Changing a minibinder against an ArsR/SmtB family transcription factor

The target is an ArsR/SmtB family transcription factor from Caldimonas.

Target sequence: MSETRTDLAQHDAQLVFEQAAELFGLLAAPMRLRIISELCEGERNVSQLLERTGATQANMSQHLAMLYRAGVLTRRRDGSQVYYRLGDRRLAGLCRTLCTDVAAGLHASVPRDP

Starting binder sequence: SREEDERYLRETKERLKAYVEKGDSEAVKAELDKIKYRLENEKFSPEFREALREVYGNGEMRYYILLVAQQQ

Predicted complex (target, then binder):
């Protein structure tokens, strides 16, 4: 039943990679990246997110639920409205870094001058 | 002051949000330039400096995304 210290250390290290892979999986959808980007300046309710993203209500609800269960978003109720905000600073930071780099690269590669 | 810093941070985030929603990439850039100038030239608490850098980074992301959308 008891494992050696080496086995426990290897188990803990493997958990790091498993948990990191799950976090990257949360970012592996364009709509989830858009939701995170739309929340950078503060919270938004579901109607505001729908307006900004063009998603269907069902699609948005699914992505919000995934991000909320994972702790990437937190939420509060205000009457009949639910407001979401960024909770996990690590994932928001990774999203910001990657999306900025990708967008800057795309901007630099497209001719603008006529 | 601390109260002035907190007000600046809140108001700057509100302005950036509005400019992004309007698609006004020039206004977003102007705000980013003001933030960068302050970060380079003023003293802040470590906590406020980190918060302001985060606002800058988020705004920079939104700026480049707007530039790409306006080219497409």
């Amino acid at each position: 039943m008891s494992e050696t210290r080496t086995d426990l250390a290897q188990h803990d290290a493997q958990l790091v990679f498993e948990q990191a892979a799950e976090l990257f999986g949360l970012l592996a959808a364009p709509m989830r990246l858009r939701i995170i980007s739309e929340l950078c300046e503060g919270e938004r309710n579901v109607s505001q997110l729908l307006e900004r993203t063009g998603a269907t209500q069902a699609n948005m609800s699914q992505h919000l639920a995934m991000l909320y269960r994972a702790g990437v978003l937190t939420r509060r109720r205000d009457g009949s409205q639910v407001y979401y905000r960024l909770g996990d600073r690590r994932l928001a930071g990774l999203c910001r870094t990657l999306c900025t780099d990708v967008a800057a690269g795309l901007h630099a590669s497209v001719p603008r001058d006529p | 002051s601390r109260e002035e810093d907190e007000r600046y941070l809140r108001e700057t985030k509100e302005r950036l949000k509005a400019y992004v929603e309007k698609g006004d990439s020039e206004a977003v850039k102007a705000e980013l330039d003001k933030i960068k100038y302050r970060l380079e030239n003023e003293k802040f608490s470590p906590e406020f400096r980190e918060a302001l850098r985060e606002v800058y980074g988020n705004g920079e992301m939104r700026y480049y995304i707007l530039l790409v959308a306006q080219q497409q």

Every structure and binding outcome here is a computed prediction, not a measurement.

1. Problem: Each mutant is compared with the reference, the best design so far, initially the starting binder. In the binder's first helix, E21 forms a salt bridge with target R44 and rests against R52. E to D at position 21: keep or toss, binding-wise? Solution: Keep; predicted binding improves, and this mutant becomes the reference. D21 pairs with both arginines and gains a backbone hydrogen bond with R52, while binder K17 now meets R44. The shorter side chain probably places its charge better, despite lying near target E38.

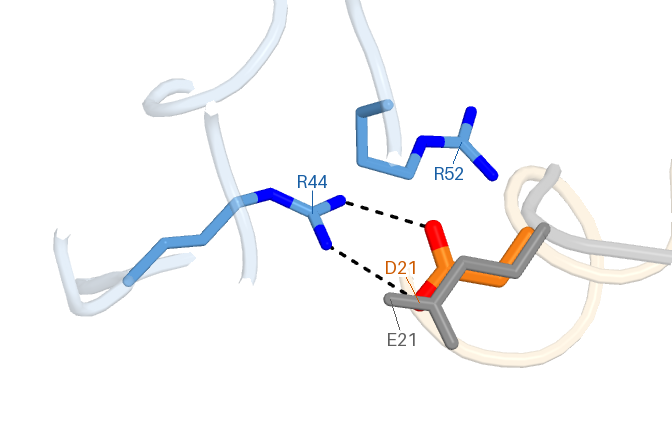
E to D at position 21 beside target R44 and R52, with the old side chain gray, the new one orange and target residues blue. These views use one predicted model apiece and draw its polar contacts as dashes; the text goes by what most predictions agree on, which may be fewer bonds.

2. Problem: This mutant has F to L at position 44, M to Q at 61, Y to K at 64 and Q to N at 71. Binder F44, in a loop, has no lasting target contact. In the third helix, M61 lies against target S37, C40, R96 and C99, Y64 covers A103 and A104, and Q71 hydrogen-bonds to H107. What do these changes do to the strength of the complex? Solution: They are predicted to weaken it greatly. Q61 hydrogen-bonds to S37 but leaves C40, K64 keeps only A104, and N71 just grazes V110. Polar groups may suit the greasy surface under 61 and 64 poorly, though no change is tested alone.

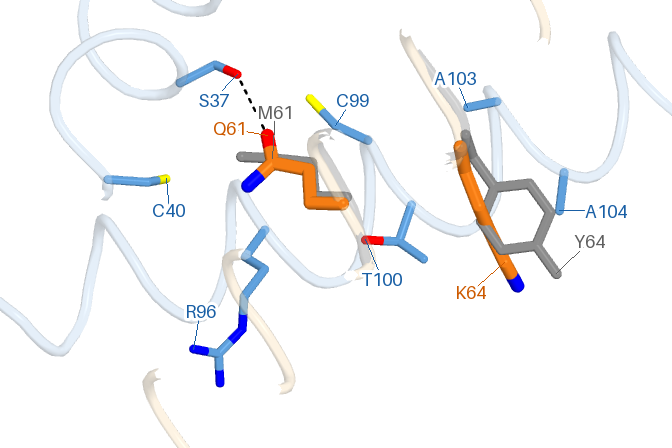
M to Q at position 61 and Y to K at 64, with target S37, C40, R96, C99, A103 and A104.

3. Problem: Binder L67, in the third helix, leans on target H107. Does L to E at position 67 leave affinity intact? Solution: Yes, predicted affinity is about the same, and the reference stays. E67 still touches H107, which binder Y64 now reaches too. This contact apparently does not need a wholly hydrophobic side chain.

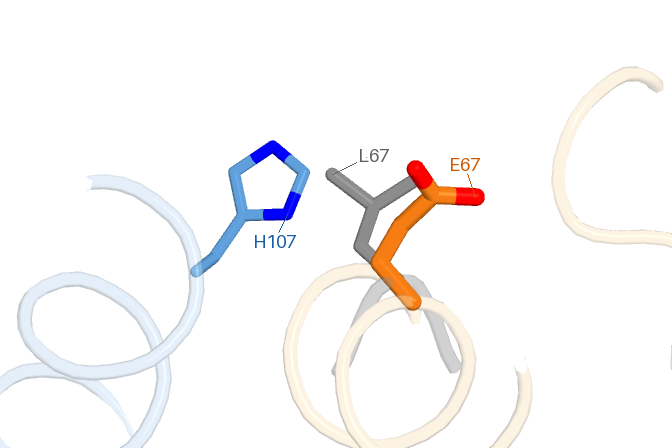
L to E at position 67, with target H107.

4. Problem: Binder I65, in the third helix, only brushes target A103. Does I to M at position 65 weaken binding? Solution: Yes, it is predicted to, and the change is dropped. M65 reaches target S37, so the contacts do not explain the loss. Isoleucine's branched shape may support the binder's own core better than flexible methionine does.

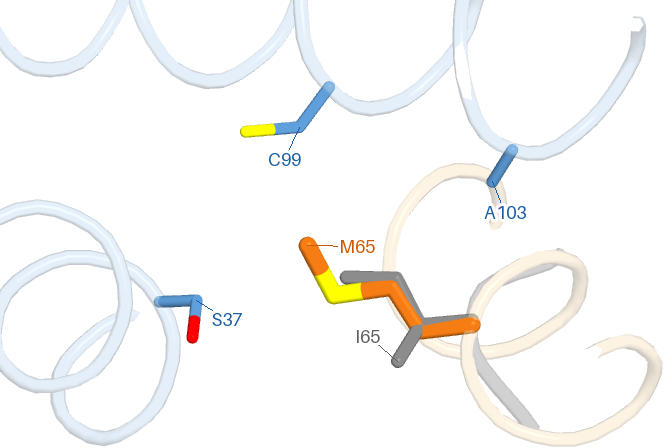
I to M at position 65, with target S37, C99 and A103.

5. Problem: The changes are R to A at position 15, D to K at 21, M to Y at 61 and Q to N at 71. Binder R15, in the first helix, makes no regular target contact. D21 pairs with target R44 and R52, M61 sits among S37, C40, R96 and C99, and Q71 hydrogen-bonds to H107. Is this mutant going to bind worse? Solution: Yes, far worse in the prediction, which finds no reliable placement for it. Lysine facing arginines and a bulky ring at 61 are plausible causes, but their effects cannot be separated.

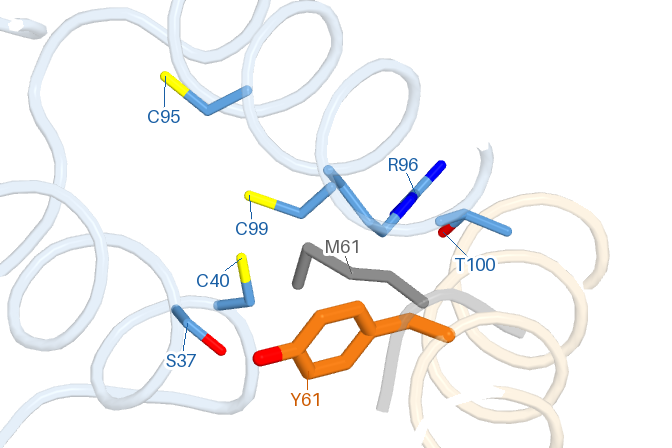
M to Y at position 61, with target S37, C40, R96 and C99.

6. Problem: Binder Y64 lies over target A103 and A104. Is the effect of Y to L at position 64 on affinity positive, negative or null? Solution: Positive, as modelled, and L64 enters the reference. Leucine touches only A104, while binder E60 loses target T100 and M61 loses C40. These losses do not account for the gain. A smaller nonpolar side chain may simply sit more comfortably on the alanine surface.

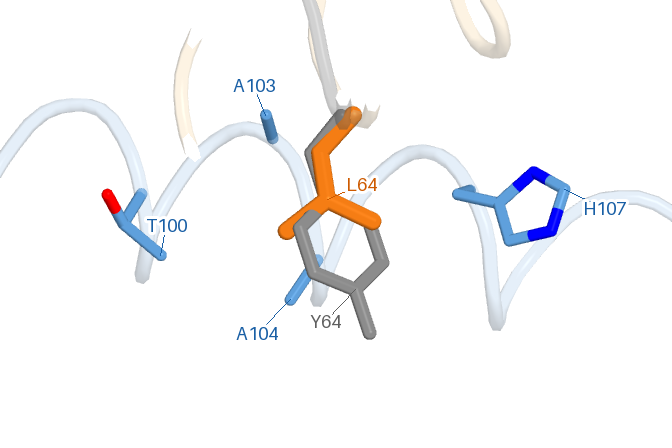
Y to L at position 64, with target T100, A103, A104 and H107.

7. Problem: Binder L16, in the first helix, has only a glancing contact with target E41. L to Y at position 16: keep or toss? Solution: Toss; predicted binding worsens. Y16 hardly touches E41 either, and binder E60 regains target T100. The interface offers no clear reason, but the larger ring might disturb how the binder's helices fit together.

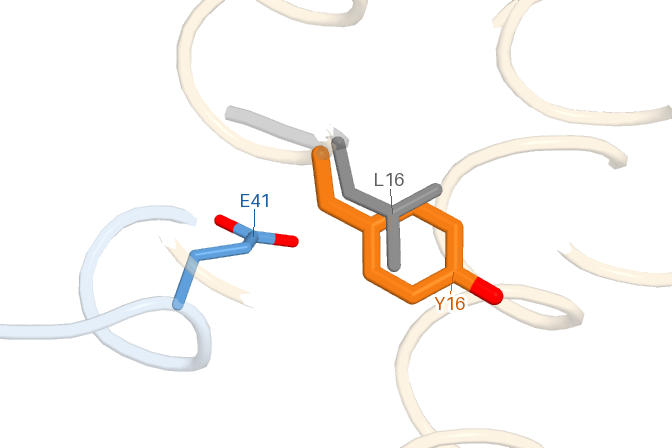
L to Y at position 16, with target E41.

8. Problem: This mutant has K to R at position 17, M to L at 61, R to A at 62 and V to N at 68. Binder K17 touches target E41 and R44 and hydrogen-bonds to the E43 backbone. M61 contacts S37, R96 and C99. R62 forms salt bridges with E38 and E41 and hydrogen-bonds to the S37 backbone. V68 nestles against A103, L106 and H107. What happens to the strength of the complex? Solution: Its predicted strength falls sharply, and the binding arrangement becomes uncertain. Alanine cannot make salt bridges, and asparagine brings a polar amide to a largely nonpolar patch. Either could matter, as could the other changes.

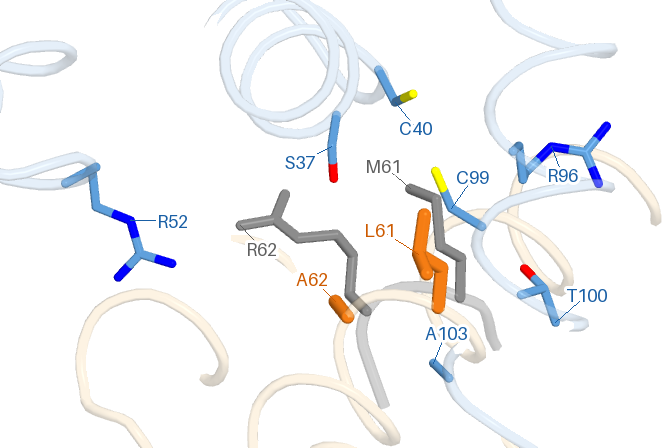
M to L at position 61 and R to A at 62, with target S37, C40, R96 and C99.

9. Problem: The reference still has I65, in faint contact with target A103. Does I to S at position 65 leave affinity intact? Solution: No, predicted affinity drops steeply, and the mutant cannot be placed with confidence. Since both methionine and small, polar serine do worse, isoleucine probably has a structural role, perhaps holding the third helix in position.

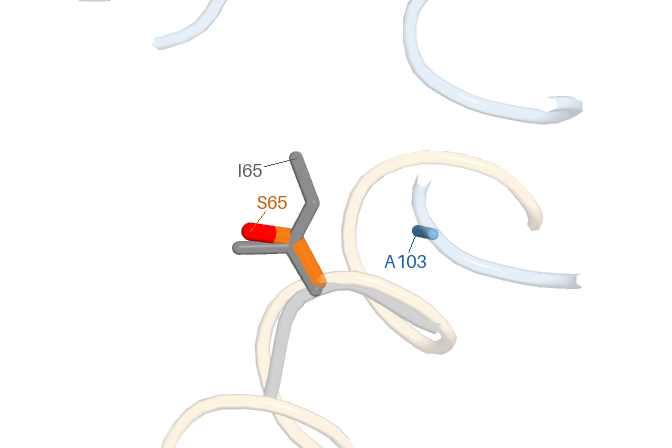
I to S at position 65 near target A103, with the mutant laid onto the earlier design's pose.

10. Problem: The changes are V to I at position 20, G to K at 57, L to E at 67 and Q to Y at 71. Binder V20, in the first helix, skims target E41 and R52, and G57, in the third, skims R96. L67 touches H107, while Q71 hydrogen-bonds to H107 and touches V110. Do these changes weaken binding? Solution: No, they are predicted to strengthen it, and all four pass into the reference. I20 settles against E41, K57 lies along R96 despite their like charges, E67 hydrogen-bonds to H107, and Y71 covers V110 and P111. Binder E54 also gains a salt bridge with R96, and L64 reaches A103 and H107. Fuller packing may help, as may replacing a helical glycine. No single change earns the credit, and E67 alone was neutral earlier.

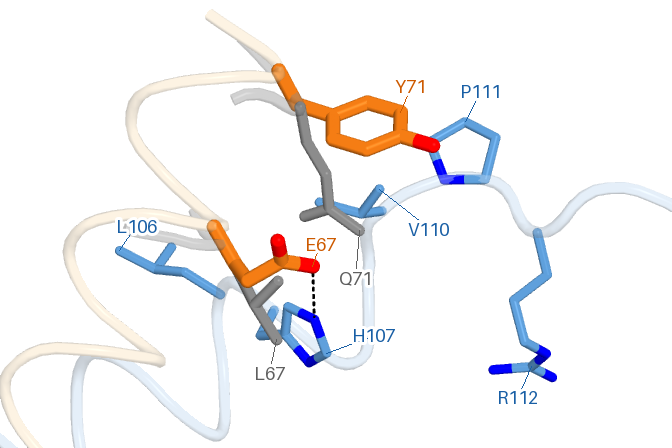
Q to Y at position 71 and L to E at 67, with target H107, V110 and P111.

11. Problem: Binder Y71, near the chain's end, rests on target V110 and P111. Is the mutant with Y to D at position 71 going to bind worse? Solution: No, about equally by prediction, so Y71 stays. D71 keeps V110 and hydrogen-bonds to H107, while binder E67 loses its hydrogen bond to that histidine and L64 loses contact with it. The exchanges may balance, or this edge may contribute little.

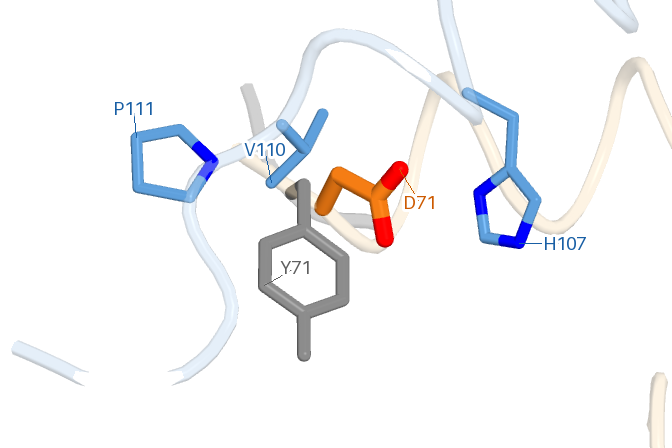
Y to D at position 71, with target H107, V110 and P111.

12. Problem: This mutant has L to H at position 16, K to E at 57, L to Y at 64 and Y to I at 71. Binder L16 grazes target E41, K57 adjoins R96, L64 contacts A103, A104 and H107, and Y71 meets V110 and P111. Is the effect on affinity positive, negative or null? Solution: Strongly negative, as computed. Yet E57 forms a salt bridge with R96, H16 and Y64 keep the old contacts, and I71 retains V110. Binder E54 also gains target R89, and E60 gains T100. These contacts do not explain the drop. Earlier single changes favored leucine at 16 and 64, making those positions suspects.

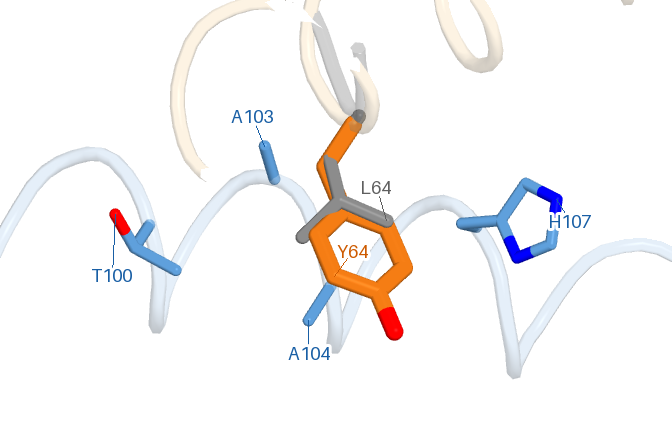
L to Y at position 64, with target T100, A103, A104 and H107.

13. Problem: The changes are K to E at position 17, L to Y at 64, I to V at 65 and E to L at 67. Binder K17 engages target E41, R44 and the E43 backbone. L64 meets A103, A104 and H107, I65 brushes A103, and E67 hydrogen-bonds to H107. Keep or toss? Solution: Toss; predicted binding is much worse, with no dependable model of the complex. Glutamate at 17 could repel E41 and lacks lysine's hydrogen-bond donor, but the other changes may share the blame.

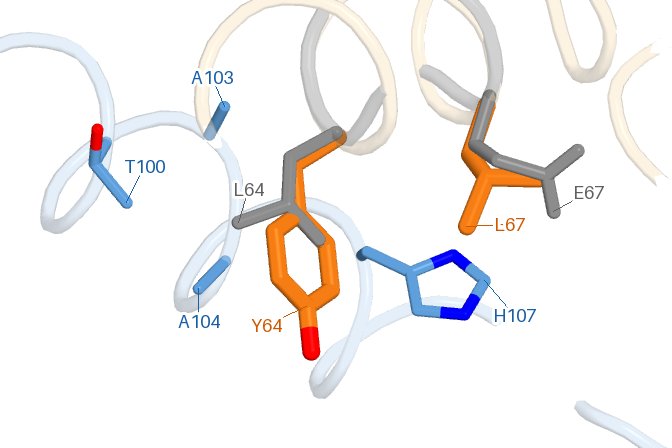
L to Y at position 64 and E to L at 67, with target A103, A104 and H107.

14. Problem: Binder R62 forms salt bridges with target E38 and E41 and hydrogen-bonds to the S37 backbone. What does R to F at position 62 do to the strength of the complex? Solution: It is predicted to weaken it severely, so R62 stays. F62 touches S37 and E38 but makes none of those polar bonds. Binder K17 and I20 also come away from E41, and K17 from R44. A neutral ring seems a poor partner for this acidic patch.

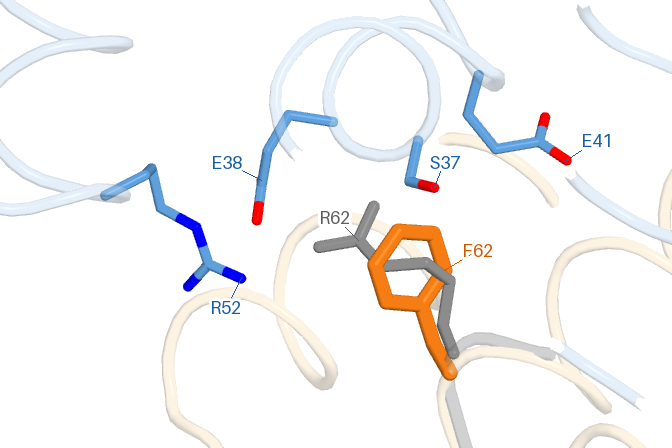
R to F at position 62, with target S37, E38, E41 and R52.

15. Problem: The reference again supplies R62, linked to target S37, E38 and E41. Does R to H at position 62 leave affinity intact? Solution: No, predicted affinity plunges, and the change is dropped. H62 keeps the hydrogen bond to the S37 backbone but loses the salt bridges. The binder shifts, with K17 leaving R44 and I20 leaving E41. Histidine is shorter and mostly uncharged, so both replacements suggest that arginine's reach and charge matter.

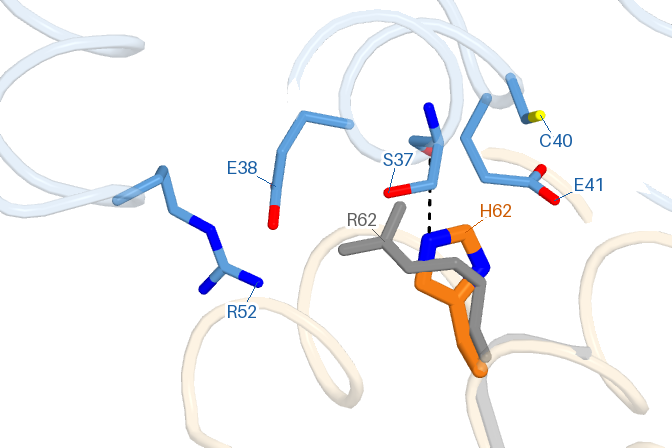
R to H at position 62, with target S37, E38 and E41.

16. Problem: Binder Y71 spans target V110 and P111. Does Y to A at position 71 weaken binding? Solution: No, predicted binding looks unaffected, and the reference stays. A71 still touches V110 but not P111. With aspartate also tolerated, the ring probably adds little, and the gain in mutant 10 likely owes more to its other changes.

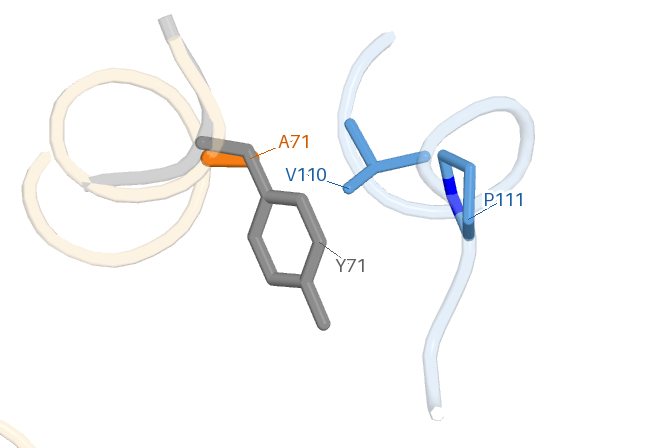
Y to A at position 71, with target V110 and P111.

The best design overall is mutant 10, predicted to bind far better than the starting binder and with a confidently modelled interface. It carries I20, D21, K57, L64, E67 and Y71.

Final binder sequence: SREEDERYLRETKERLKAYIDKGDSEAVKAELDKIKYRLENEKFSPEFREALREVYKNGEMRYLILEVAQYQ

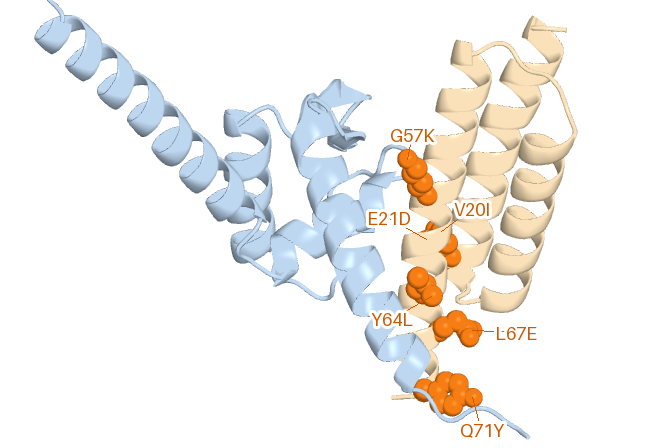
The whole final complex, with the target pale blue, the binder pale orange and side chains that differ from the start as orange spheres.

For the target's charged patch, the predictions favor arginine at binder position 62, reaching E38, E41 and the S37 backbone, and a short acid at 21, facing R44 and R52. Binder K17 and I20 add contacts around target E41, though neither is tested alone.

Along the target helix from R96 to H107, the predictions favor a mostly nonpolar face, with leucine over tyrosine at binder position 64. The best design also keeps M61 and V68 there, whose replacements appear only in combined mutants that fare badly. Binder E54, K57 and N58 gather around target R96. Position 67 accepts leucine or glutamate, and 71 accepts tyrosine, aspartate or alanine.

The predictions argue against losing the charge at 62, and against replacing binder L16 or I65 even though they hardly touch the target. They also favor caution with polar groups at 61, 64 and 68, and with charge reversals at 17 and 21, although that evidence comes only from combined changes.